Mutating a nanobody against a biotin carboxyl carrier protein

The target is the biotin carboxyl carrier protein subunit of acetyl-CoA carboxylase from Actinomycetes.

Target sequence: MTAPMQGTVVKVAVEEGQQVSSGDLIAVLEAMKMENPVTAHKDGTITGLAVEPGAAVTQGTVLAEIKD

Starting nanobody, numbered sequentially: QVQLVQSGGGLVQAGGSLRLSCAASVRDFSILFLGWYRQAPGKQRELVADIAKHGRAEYADSGKGRFTISRDNAKNTVYLQMNRLKPEDTAVYYCHALYESGGLESAWGQGTQVTVSS

Modelled complex:
């Protein structure tokens, strides 16, 4: 799971090792004065969670992995 | 769409404790975050704590170690336990919900005054 755009992470909705389903919220980014949801692209387990609230990201920054 | 009703708050001596409660008007699983913000006179509203649906909690440094957030998903209710209160904690406290309703939306509670006397 990567950031779709440059912005700041304002909320993180998941923890390392958490099970998620496709469409579940992973994080909220603030970009261009708007809050943008980042959602899971598939079912799986959150691994390598790499961001916390306040983190600055760019397009393509890895936020977490989802393992089957 | 989501209405938030707050209770708790009031006047307390420094070193004391208060528990704030906030109940959402709907009981569903679309509420992604419940949390608490506060605003002192002349200051910007700031996050105090929030808690995700699956239990991840975040705390601002100002209350870390003294405040505990919890939520009851069956009741869509969030609580803030505030211990060892200081005069600097004096503010209006607002409940906040981030939820899905055809998109990502916010709701705010009415606000409750917390006053900590020295």
């Amino acid at each position: 799971m990567t950031a779709p755009m440059q912005g700041t992470v304002v909320k993180v909705a998941v923890e390392e090792g958490q099970q998620v389903s496709s469409g579940d919220l992973i994080a909220v980014l603030e970009a261009m004065k708007m809050e943008n949801p980042v959602t899971a692209h598939k079912d799986g387990t959150i691994t390598g969670l790499a961001v916390e609230p306040g983190a600055a990201v760019t397009q393509g920054t890895v936020l977490a992995e989802i393992k089957d | 769409q989501v209405q938030l009703v707050q209770s708790g708050g009031g006047l307390v001596q420094a070193g004391g404790s208060l528990r704030l409660s906030c109940a959402a008007s709907v009981r569903d699983f679309s509420i992604l975050f419940l949390g608490w913000y506060r605003q002192a006179p002349g200051k910007q509203r700031e996050l105090v704590a929030d808690i995700a649906k699956h239990g991840r909690a975040e705390y601002a440094d100002s209350g870390k170690g003294r405040f505990t957030i919890s939520r009851d998903n069956a009741k869509n209710t969030v609580y803030l336990q505030m211990n060892r209160l200081k005069p600097e904690d004096t503010a209006v406290y607002y409940c906040h919900a981030l939820y899905e309703s055809g998109g990502l939306e916010s709701a705010w509670g009415q606000g409750t005054q917390v006053t900590v006397s020295s």

All structures and outcomes here are computed predictions, with no experimental check.

The first mutant is E to L at position 100, in CDR3. The starting nanobody cannot be placed reliably, so E100 has no contacts to describe. Predicted affinity improves, and this becomes the template, the design that further mutations build on. L100 rests against target L25 and P37, a hydrophobic patch that probably suits leucine better than a charged group.

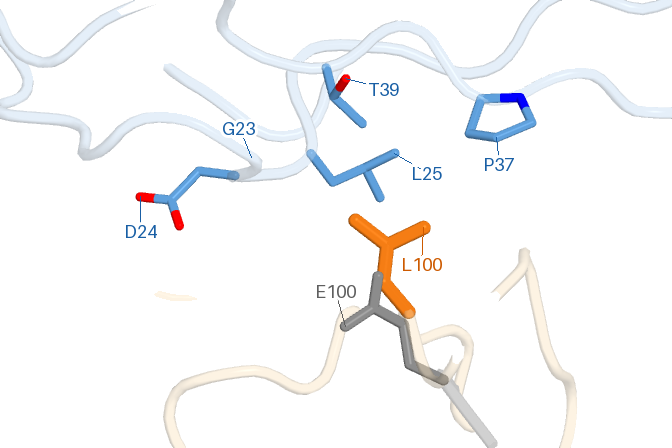
E to L at position 100 near target L25 and P37, with the old side chain gray, the new one orange and target residues blue. Only one of the repeated predictions is pictured each time, with dashes for its possible hydrogen bonds; the description keeps to bonds found in a majority of the models.

Next is R to W at position 56, in CDR2, where arginine touches target V12 and hydrogen bonds to the backbone of target V14. After this mutation, the nanobody is predicted to hold on more loosely than the template. Its placement becomes uncertain, perhaps because a rigid indole cannot copy arginine's flexible reach.

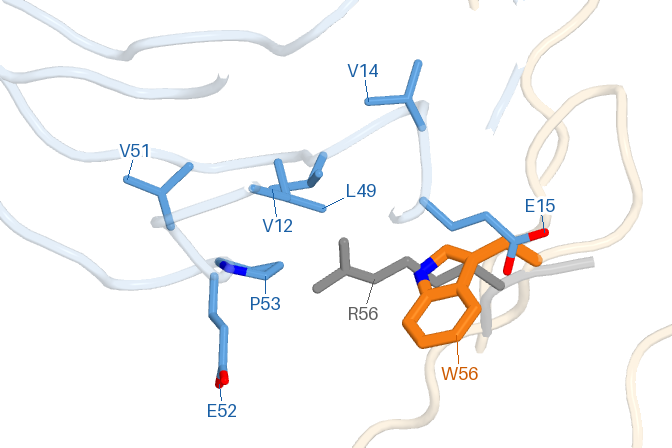
R to W at position 56 near target V12, V14 and E15.

In CDR3, L to F at position 104 replaces a leucine lying against target V28, E35 and P37. The mutation compromises predicted affinity. No dependable binding mode emerges, and the ring may be too big for the space.

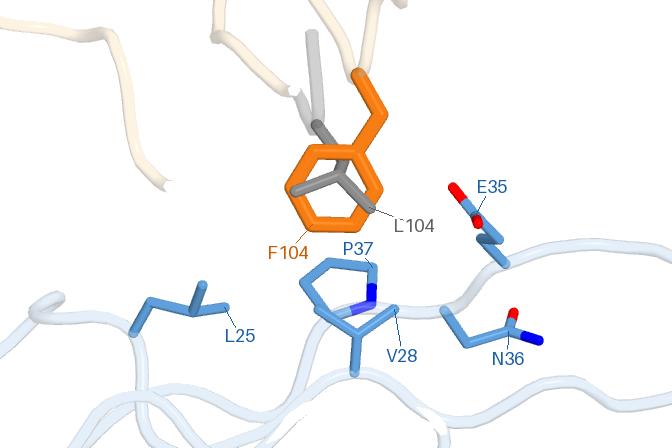
L to F at position 104 near target V28, E35 and P37.

A to G at position 52 removes a CDR2 methyl group that touches target A13. The sequence containing it is predicted to bind more loosely. G52 has no consistent contact, and although binder R56 picks up target E15, binder H54 loses its hydrogen bond to target Q18. Glycine probably leaves a gap and loosens the loop.

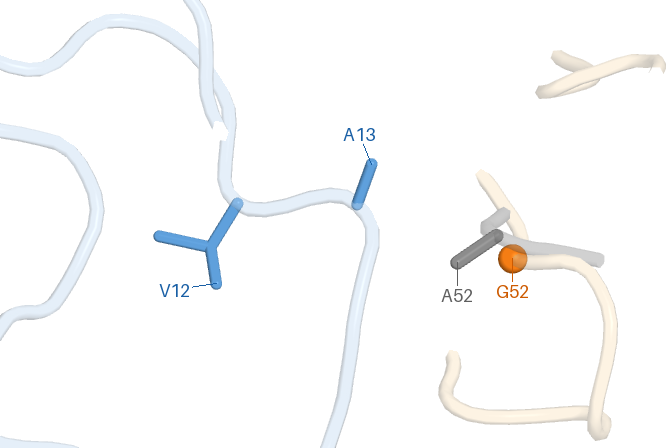
A to G at position 52 near target V12 and A13.

F to L at position 33 changes a CDR1 ring that sits against target K11 and A13. The prediction: a far worse binder. The complex is no longer well defined, suggesting that leucine cannot supply the ring's broad, flat surface.

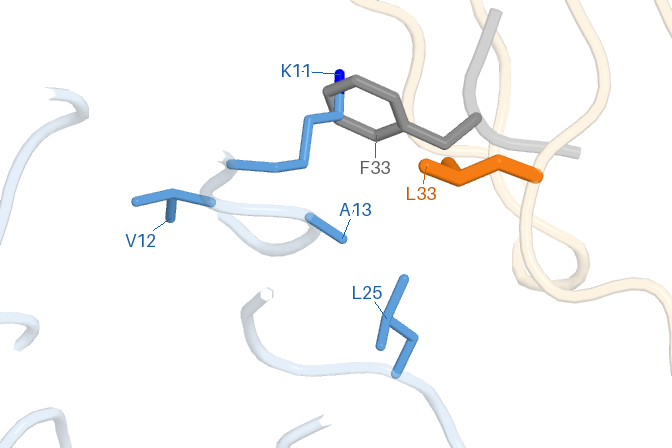
F to L at position 33 near target K11, V12, A13 and L25.

D to G at position 50 removes a CDR2 salt bridge to target K11. Once this mutation is made, the modelled interaction is severely undermined. The nanobody has no clear placement, plausibly because the lysine has lost its countercharge.

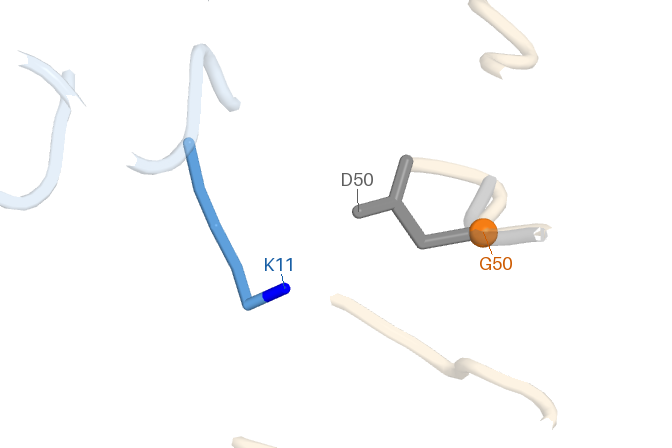
D to G at position 50 near target K11, with the mutant overlaid on the template's pose.

F to I at position 33 returns to the ring beside target K11 and A13. Predicted affinity weakens. The binding mode is again unresolved, and with both aliphatic replacements losing, the aromatic shape seems to matter beyond hydrophobicity alone.

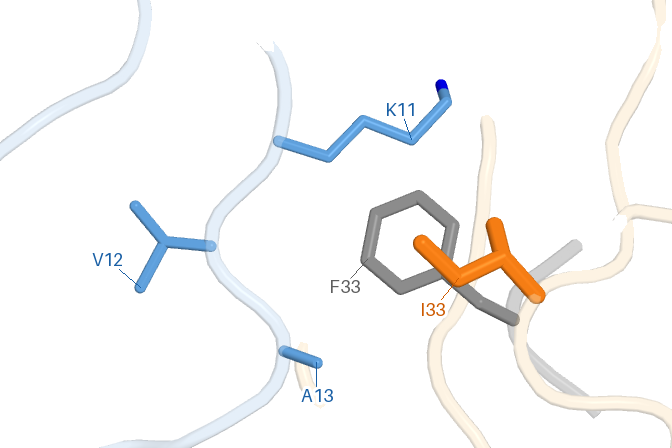
F to I at position 33 near target K11, V12 and A13.

H to F at position 54 replaces a CDR2 histidine that touches and hydrogen bonds to target Q18. The nanobody is now expected to hold on more tightly, making this the new template. F54 still lies against that glutamine, and binder R56 gains contact with target E15. Nonpolar coverage may be worth more here than the hydrogen bond.

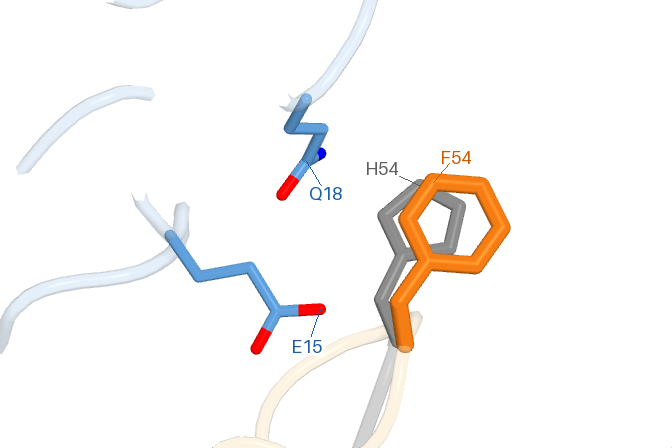
H to F at position 54 near target E15 and Q18.

E to K at position 58 reverses the charge of a CDR2 residue touching target P53. The mutation lowers predicted affinity. K58 keeps that contact and adds a salt bridge to target E52, while binder R56 loses target V12. The new ion pair may not repay the disturbance next door.

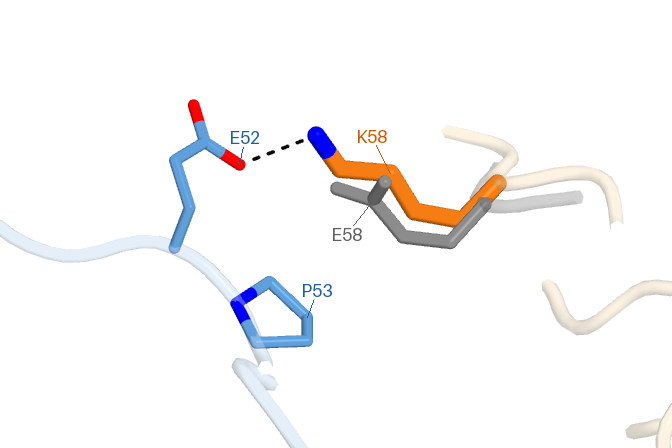
E to K at position 58 near target E52 and P53.

L to F at position 104 comes up again on the current template, where leucine still meets target V28, E35 and P37. This sequence is predicted to bind much more loosely. Its position on the target is uncertain, reinforcing the idea that the ring fits poorly.

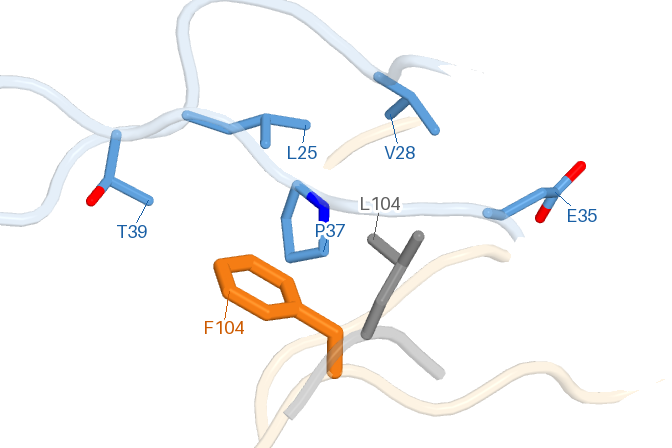
L to F at position 104 near target L25, V28, E35 and P37.

E to R at position 58 puts arginine in place of the glutamate beside target P53. The computed verdict: a much worse binder. No reliable arrangement is found, so contacts cannot explain it, though both positive replacements have now lost.

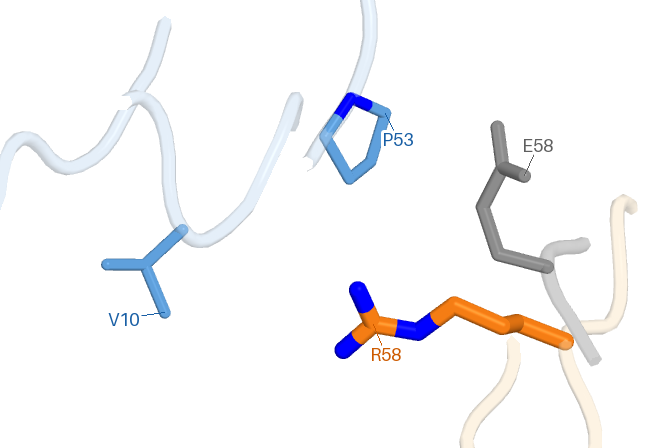
E to R at position 58 near target V10 and P53.

D to E at position 50 lengthens the acid paired with target K11 by one methylene. With this in place, the predicted interaction is badly undermined. E50 keeps the salt bridge, and binder L32 and L98 gain contacts with target L25 and K11, respectively. However, binder Y37 loses its hydrogen bond to that lysine, and binder L100 leaves target L25 and P37. The extra length probably shifts the interface, so charge alone is not enough.

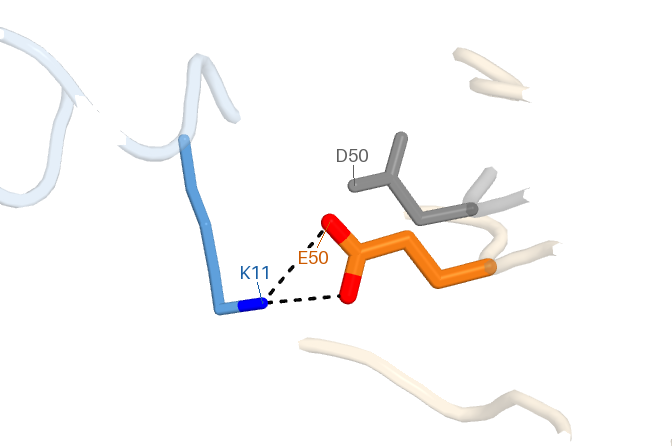
D to E at position 50 near target K11.

L to P at position 100 changes the leucine covering target L25 and P37. Predicted affinity drops sharply. P100 keeps target L25 but trades target P37 for T39. Elsewhere, binder F33 reaches target L25, binder K53 pairs with target D24, and binder F54 meets target V14. Despite these additions, proline may cover the patch poorly or distort CDR3.

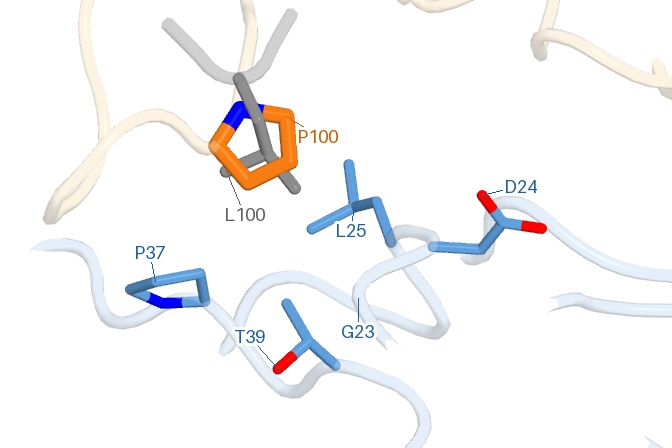
L to P at position 100 near target L25, P37 and T39.

L to D at position 32 alters a CDR1 residue with no consistent target contact. Afterward the nanobody is predicted to grip more tightly, and this becomes the template. D32 touches target L25, binder F33 extends to target V12 and L25, and binder L98 meets target K11. Aspartate is an odd partner for leucine, so the benefit may come indirectly from how CDR1 settles.

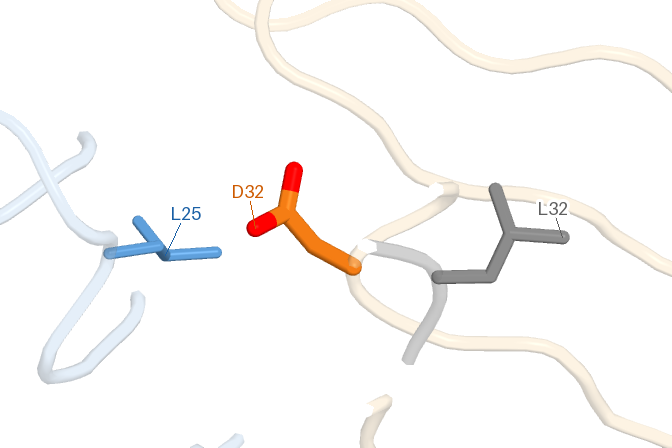
L to D at position 32 near target L25.

E to Y at position 58 swaps the glutamate beside target P53 for an aromatic residue. The mutation reduces predicted affinity. Y58 touches the same proline, so the contacts offer no explanation. All three replacements here are longer or bulkier and drop the negative charge, and either could matter.

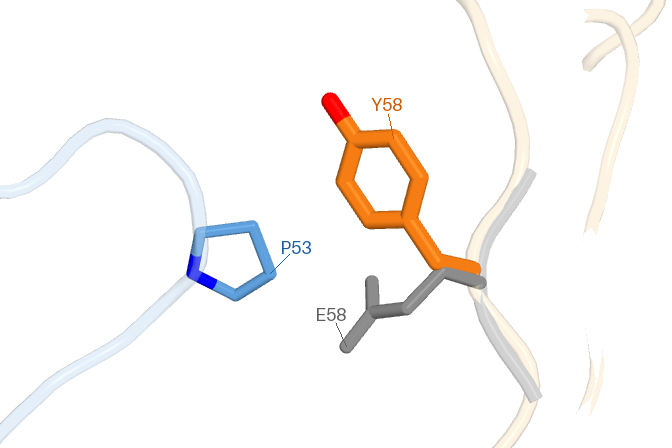
E to Y at position 58 near target P53.

A to S at position 52 adds a hydroxyl to the side chain touching target A13. The resulting sequence is predicted to bind far more tightly and takes over as the template. S52 keeps the contact and hydrogen bonds to that alanine's backbone. Binder K53 forms a salt bridge with target D24, and binder F54 gains target A13 and D24. A small polar anchor probably seats CDR2 more closely.

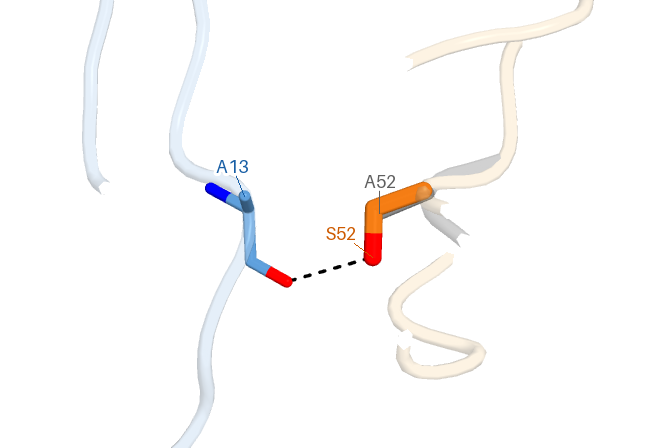
A to S at position 52 near target A13.

S to M at position 52 replaces the serine bonded to the backbone of target A13. The prediction: a far worse binder. M52 touches the alanine without the hydrogen bond, binder F33 loses target V12 and L25, and binder Y37 no longer bonds to target K11. The long side chain likely props the surfaces apart.

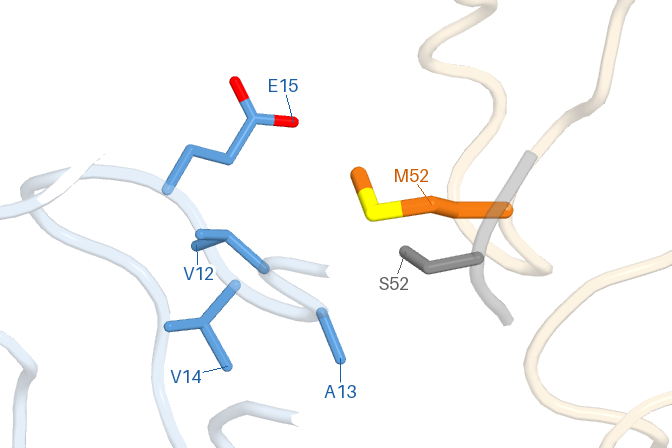
S to M at position 52 near target V12, A13 and V14.

S to L at position 52 replaces that same serine beside target A13 with a branched side chain. Once it is made, the modelled interaction is greatly weakened. L52 keeps the contact but not the hydrogen bond. Binder R56 gains a bond to the backbone of target V12, but binder F33 loses target L25, and binder K53 and F54 both lose target D24. Again, there seems to be little room for bulk.

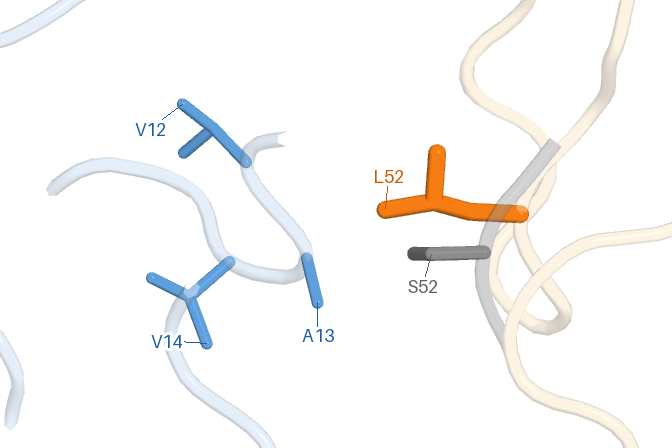
S to L at position 52 near target V12, A13 and V14.

The best design overall carries L to D at position 32, A to S at position 52, H to F at position 54 and E to L at position 100. It has a well-defined modelled interface and is predicted to bind far better than the starting nanobody.

Final sequence: QVQLVQSGGGLVQAGGSLRLSCAASVRDFSIDFLGWYRQAPGKQRELVADISKFGRAEYADSGKGRFTISRDNAKNTVYLQMNRLKPEDTAVYYCHALYLSGGLESAWGQGTQVTVSS

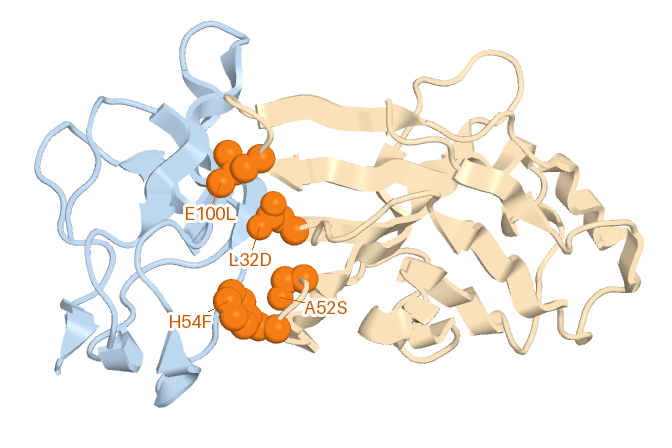
The final complex, with the target pale blue, the binder pale orange and side chains that differ from the start as orange spheres.

The predictions favor a binder that closely fits the target stretch from K11 to E15. Target K11 wants a short acid at binder position 50, accompanied by binder Y37 and L98 and an aromatic ring at binder position 33. Target A13 favors a small hydrogen bonding side chain at binder position 52, with serine the best tried. In the rest of CDR2, the preferred design has phenylalanine at 54 against target Q18, arginine at 56 bonding to the backbone of target V14, and lysine at 53 pairing with target D24.

The hydrophobic surface around target L25, V28 and P37 favors leucines at binder positions 100 and 104. Aspartate at binder position 32 and glutamate at 58 are also preferred, for less obvious reasons. On the binder, the predictions argue against glycine at 50 or 52, a longer acid at 50, bulk at 52, aliphatic replacements at 33, tryptophan at 56, positive or aromatic residues at 58, glutamate or proline at 100, and phenylalanine at 104.